Student: The target is a molybdopterin synthase sulfur carrier subunit from unclassified Candidatus Bathyarchaeota, possibly just one domain of it, and the binder is a nanobody.

Target: MGKVKVKFFSHLRYATGMKETDMEIDDGEMLIKLIERLIQKFGSNFEDRIKDKETGTLAPFLIMVGQEEISSVNGDLNHRLSNGDVVSLLDPVGGG

Starting nanobody: QVQLVETGGGLVQAGGSLRLSCAASGNISSINLMGWFRQAPGKQRELVAAITRDGDADYADSVKGRFTISRDNTKGSVYLQMNSLKPEDTAVYYCAAWEFDRGRGVSSYWGRGTQVTVSS

Predicted complex (target, then binder):
Amino acid sequence: MGKVKVKFFSHLRYATGMKETDMEIDDGEMLIKLIERLIQKFGSNFEDRIKDKETGTLAPFLIMVGQEEISSVNGDLNHRLSNGDVVSLLDPVGGG
Amino acid sequence: QVQLVETGGGLVQAGGSLRLSCAASGNISSINLMGWFRQAPGKQRELVAAITRDGDADYADSVKGRFTISRDNTKGSVYLQMNSLKPEDTAVYYCAAWEFDRGRGVSSYWGRGTQVTVSS
């Protein structure tokens, strides 16, 4: 069992009400699973910002895991997380 | 395709100030987010500051209150004003820009970096 620090930028700070949170993870947990945990934690306000409402798939935002850049749309969401990782979510522009 | 060029790095004594500039060229109309990262010797690259087209700025805790990011959307430039510099701010500073597209996802662009050295 591990812990990561998740940082929220721009609209995601407003959607979550905070600039960062610690999240417990299973060792080697995939990034997509962390996103699911964040949706469970922060609810529809967060989900509405990170998902396309019509398709149910993720809206475009940038995920940084340490030095790794991962696109929410076309990046490797099976990227595995380690204890102590810092995961930054950047959504500089709302969808429309 | 966007090209980013950083300027303004150099050697400065602790407590001093530097202003970094980053000029973007190419198809800059779709750039939504710009920012600065830094990498100190033997360390991983870390986010220093980021700013949206609308001027919303965020900072790493280690620089908050000392650094100010700003952006000129007309020129496609982003700046980092660094005050009260400390030796631990010594790093190569990289300008970065991102465009976000519902169909293509996220595209990132990086500059070559500029060295900032803060002597004690």
């Amino acid at each position: 069992m591990g812990k990561v620090k998740v940082k929220f930028f721009s609209h995601l700070r407003y959607a979550t009400g905070m600039k960062e949170t610690d999240m417990e993870i299973d060792d080697g947990e995939m990034l997509i699973k962390l996103i699911e945990r964040l949706i469970q934690k922060f609810g529809s306000n967060f989900e509405d910002r990170i998902k396309d409402k019509e398709t149910g798939t993720l809206a475009p935002f940038l995920i940084m895991v340490g030095q790794e850049e991962i696109s929410s749309v076309n990046g490797d969401l099976n990227h595995r997380l380690s204890n102590g990782d810092v995961v930054s979510l950047l959504d500089p522009v709302g969808g429309g | 395709q966007v090209q980013l060029v950083e300027t303004g790095g150099g050697l400065v004594q602790a407590g001093g100030s530097l202003r970094l500039s980053c000029a973007a060229s190419g198809n800059i109309s779709s750039i939504n987010l710009m920012g600065w990262f830094r990498q100190a010797p033997g360390k991983q690259r870390e986010l220093v500051a980021a700013i949206t087209r609308d001027g919303d700025a965020d900072y790493a805790d280690s620089v908050k209150g000392r650094f100010t990011i700003s952006r000129d959307n007309t020129k496609g430039s982003v700046y980092l004003q660094m005050n009260s510099l400390k030796p631990e701010d010594t790093a190569v500073y990289y300008c970065a820009a991102w465009e976000f597209d519902r169909g293509r996802g996220v595209s990132s662009y990086w500059g070559r970096g500029t060295q900032v050295t803060v002597s004690s």

Where is the site?

Tutor: It spans the target's hydrophobic F9, F61, L62, L90 and P92, alongside charged R13, D52 and E69. Numbering runs sequentially along each chain, not by an antibody scheme. All structures and binding effects here are predicted rather than measured.

Student: Call the running best the template. What does mutating the binder from D to S at position 58, in CDR2, do?

Tutor: The rank is about unchanged. Serine still touches target F9, trades the salt bridge with R13 for a hydrogen bond, and bonds to the S10 backbone.

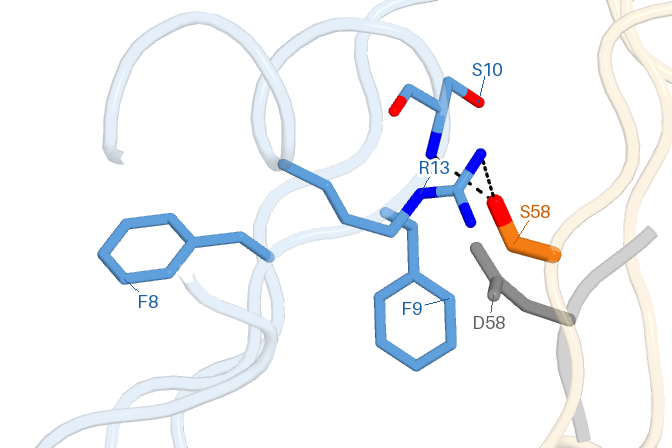
D to S at position 58 near target F9, S10 and R13, with the old side chain gray, the new orange and target residues blue. In every panel, a dashed line is a polar contact in that particular model; the text goes by what most predictions agree on, which may be fewer bonds.

Student: And D to N at position 58?

Tutor: It also scores level. Asparagine keeps against target F9 and hydrogen-bonds to R13, suggesting that a neutral polar group can replace the charge.

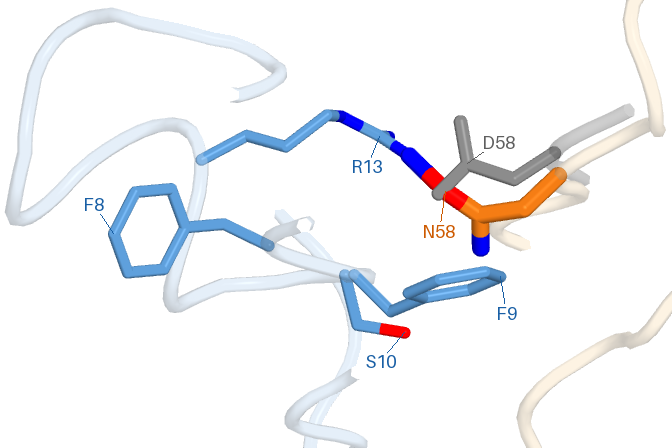
D to N at position 58, beside target F9, S10 and R13.

Student: In CDR3, what about F to Y at position 100, D to K at 101, G to K at 103 and S to Y at 108?

Tutor: That variant ranks lower. The template's F100 lies against target P60, F61, L62 and P92, and its S108 hydrogen-bonds to E69. The variant has no reliable placement, so the cause stays open.

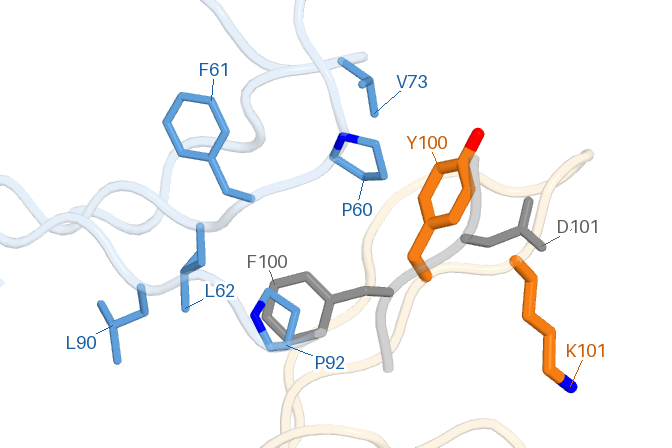
F to Y at position 100 and D to K at 101, near target P60, F61, L62 and P92.

Student: T to R at position 52, in CDR2?

Tutor: Predicted binding hardly moves. Threonine touches target P92, whereas arginine reaches S10, V93, G94 and the D91 backbone. Extra contacts need not bring a gain.

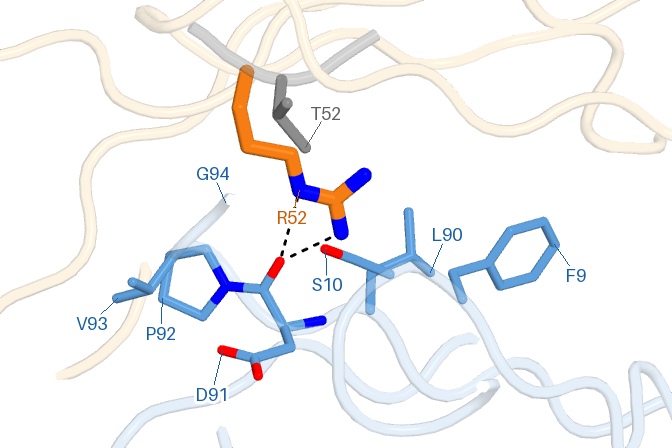
T to R at position 52, with target S10 and D91 through G94.

Student: V to Q at position 106, in CDR3?

Tutor: This is expected to reduce affinity. Valine nestles against target F61, L62 and S71, and its backbone bonds to S71. The variant's position is uncertain, but a longer, polar side chain plausibly suits that greasy patch poorly.

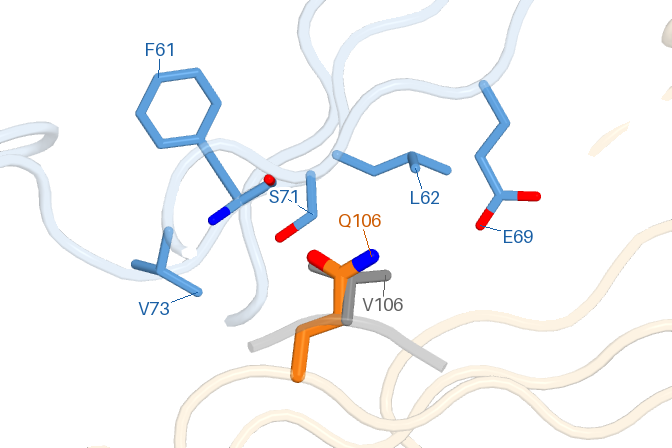
V to Q at position 106, near target F61, L62 and S71.

Student: G to F at position 103?

Tutor: It ranks higher and becomes the template. Glycine only grazes target V73; now the backbone bonds to N74, and binder R102 gains a salt bridge to target E54. The ring shows no packing, so the benefit may come from loop shape.

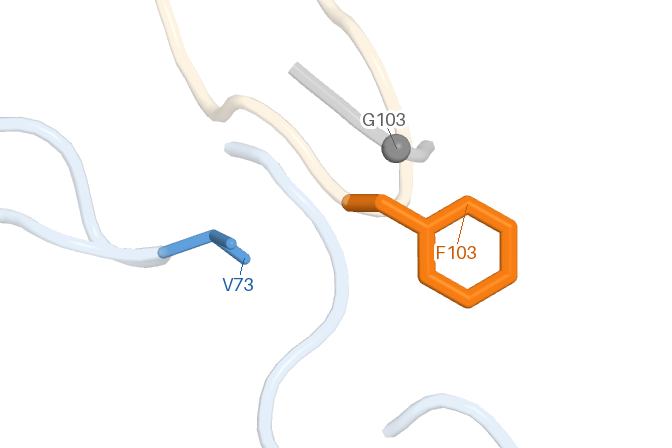
G to F at position 103, beside target V73.

Student: F to M at position 100?

Tutor: It scores below the template. Methionine retains target F61, L62 and P92 but loses P60. A broad, flat ring probably covers this surface better than a flexible chain.

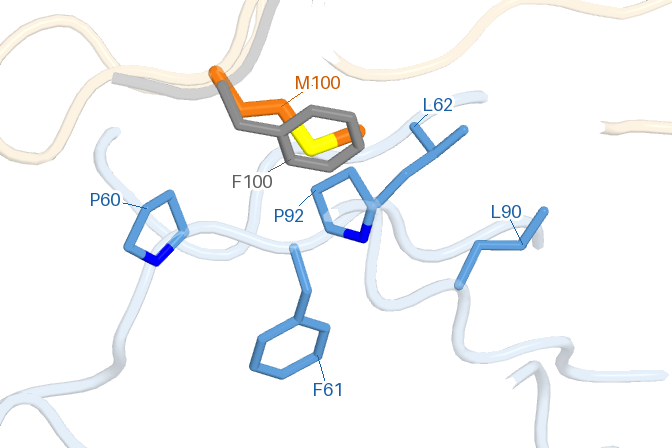
F to M at position 100, among target P60, F61, L62 and P92.

Student: D to H at position 56, in CDR2?

Tutor: The mutation is predicted to boost binding, and it carries forward. Aspartate's hydrogen bond to target S10 gives way to packing against S10 and G94. Glycine leaves its backbone exposed, which may suit a flat ring.

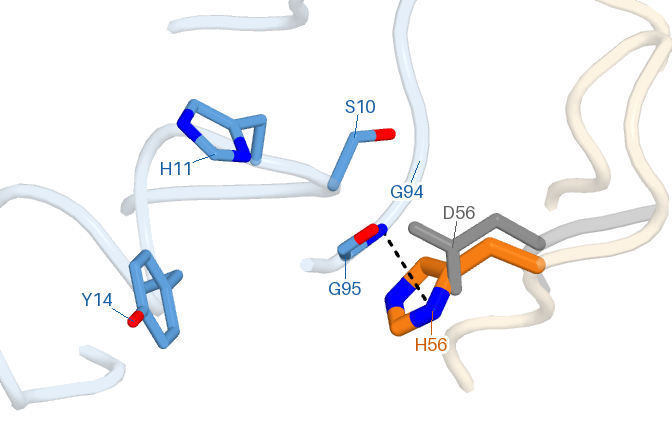
D to H at position 56, near target S10, Y14, G94 and G95.

Student: How about D to S at position 58, F to R at 100, R to Y at 102 and G to S at 105?

Tutor: The variant ranks far lower. No dependable pose emerges, but it puts a charge where F100 meets hydrophobic residues and removes the arginine that pairs with target D52 and E54. Either could contribute.

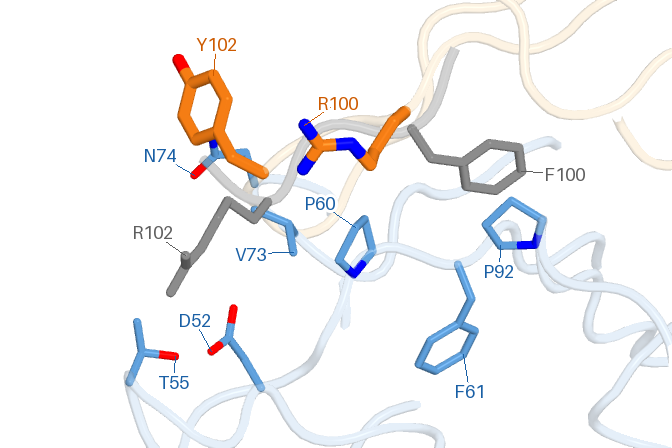
F to R at position 100 and R to Y at 102, laid onto the template's pose near target D52, P60, F61 and P92.

Student: F to I at position 100, D to I at 101, R to K at 102 and V to S at 106?

Tutor: These are expected to reduce affinity sharply. Lysine preserves the salt bridges, but binder I100 and S106 both lose target F61 and L62. Uncovering that patch is a likely cause, though no mutation is isolated.

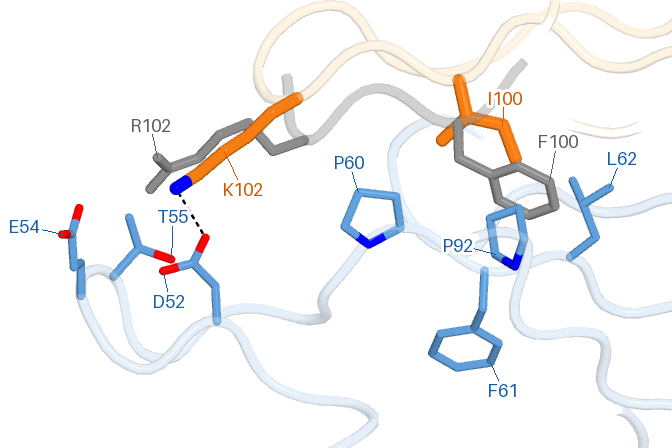
F to I at position 100 and R to K at 102, near target D52, E54, F61 and L62.

Student: N to D at position 32, D to E at 58, R to H at 102 and F to L at 103?

Tutor: This one scores about even. Glutamate keeps aspartate's contacts, and leucine retains the backbone bond to target N74. Histidine gives up the salt bridges and rests on target P60. Gains and losses might cancel.

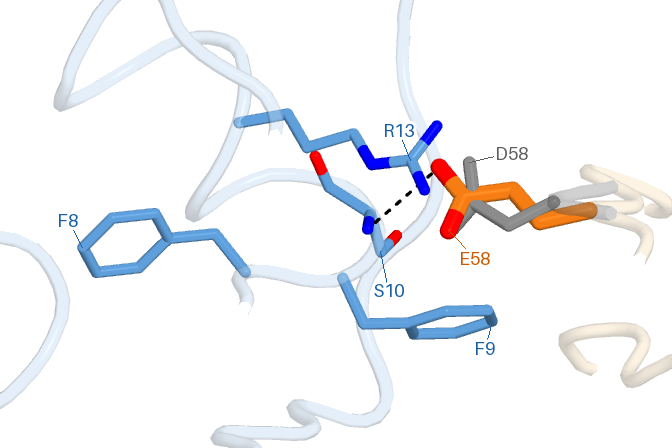
D to E at position 58, beside target F9, S10 and R13.

Student: Y to H at position 59, R to I at 102, R to Y at 104 and V to I at 106?

Tutor: It scores far below the template. Binder I102 cannot form salt bridges, and I106 keeps the packing but loses the backbone bond to target S71. The bond to target N74 shifts from binder F103 to Y104. The loop may sit differently, but the blame cannot be divided.

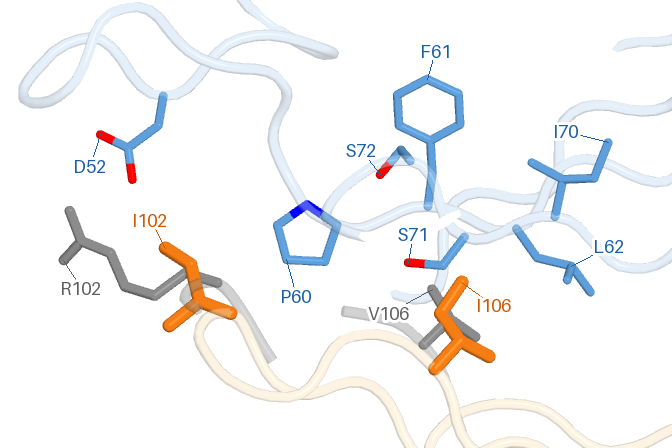
V to I at position 106 and R to I at 102, near target D52, F61, L62 and S71.

Student: T to V at position 52?

Tutor: Expected affinity stays similar. Valine keeps target P92 and swaps G94 for V93, so threonine's hydroxyl seems dispensable.

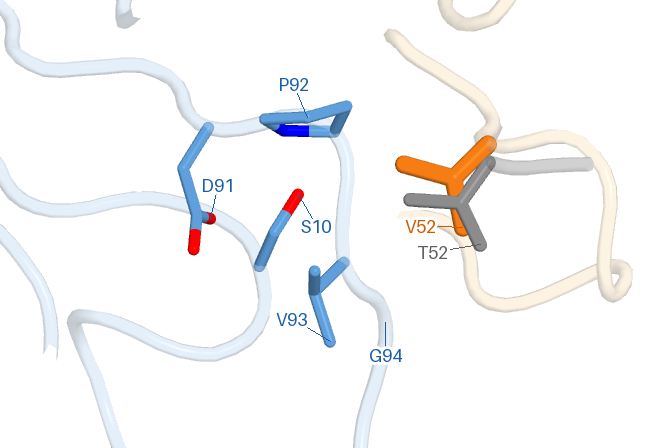
T to V at position 52, near target P92, V93 and G94.

Student: N to D at position 32 alone, in CDR1?

Tutor: It ranks higher, making it the new template. Both side chains rest on target P92, so the contacts do not explain the gain.

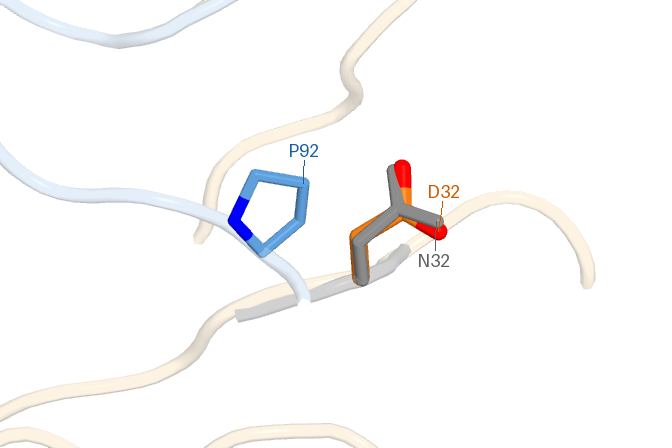
N to D at position 32, beside target P92.

Student: Then D to Q at position 32, A to I at 50, D to N at 58 and D to N at 101?

Tutor: Together they are predicted to boost binding, and all are kept. Isoleucine reaches target F9 and L90, where alanine has no steady contact. Binder Q32 stays on target P92, N58 gives up the R13 salt bridge, and N101 still only brushes P60. The added hydrophobic packing is a plausible reason, but is never tested alone.

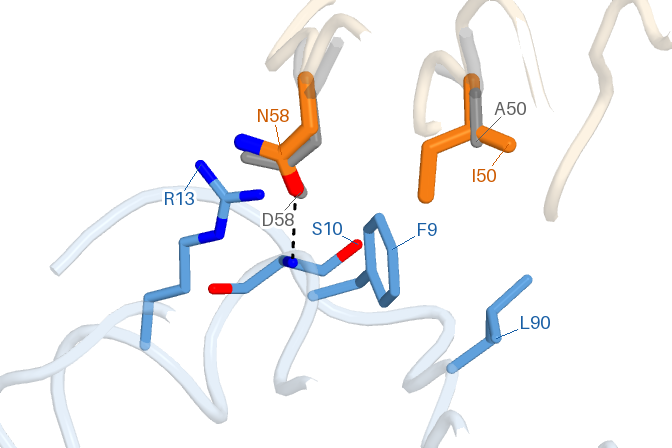
D to N at position 58 and A to I at 50, near target F9, R13 and L90.

Student: S to P at position 108?

Tutor: That is predicted to diminish binding. Serine hydrogen-bonds to target E69, while proline scarcely reaches it, probably at a cost because proline has no donor to offer.

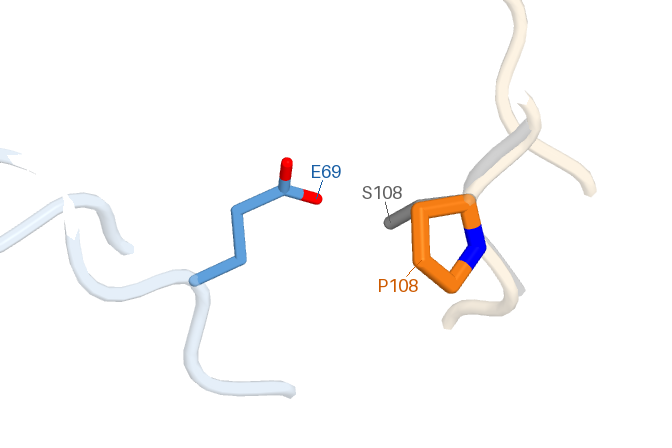
S to P at position 108, beside target E69.

Student: N to R at position 58, F to V at 103, G to M at 105 and V to S at 106?

Tutor: The variant ranks far lower. Without a trustworthy pose, reasons are guesses: arginine could repel target R13, and serine could leave F61 and L62 uncovered.

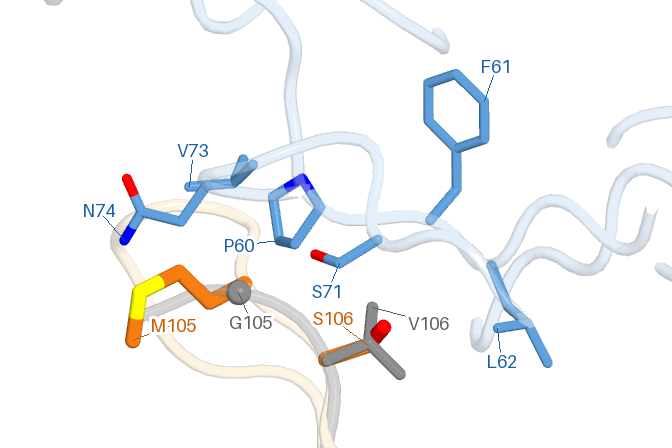
V to S at position 106 and G to M at 105, laid onto the template's pose near target F61, L62, S71 and V73.

Student: Which design is best overall?

Tutor: The one carrying Q32, I50, H56, N58, N101 and F103. It ranks far higher than the start, with a confidently predicted interface.

Final nanobody: QVQLVETGGGLVQAGGSLRLSCAASGNISSIQLMGWFRQAPGKQRELVAIITRDGHANYADSVKGRFTISRDNTKGSVYLQMNSLKPEDTAVYYCAAWEFNRFRGVSSYWGRGTQVTVSS

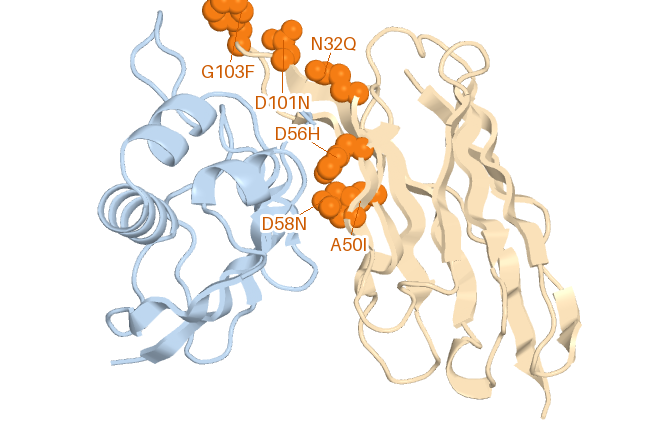
The final complex, target pale blue and binder pale orange, with side chains that differ from the start as orange spheres.

Student: So what does this target want?

Tutor: The predictions favor hydrophobic cover for target F61 and L62, from phenylalanine at binder position 100 and valine at 106. They also favor histidine at 56 against target G94, a residue at 103 whose backbone reaches N74, and a hydrogen-bond donor at 108 for E69. Isoleucine at 50 and arginine at 102 suit their surroundings, though neither is tested alone. Position 52 is tolerant, and 58 accepts neutral polar or acidic side chains. The predictions discourage replacing F100, putting a polar side chain at 106, or placing proline at 108.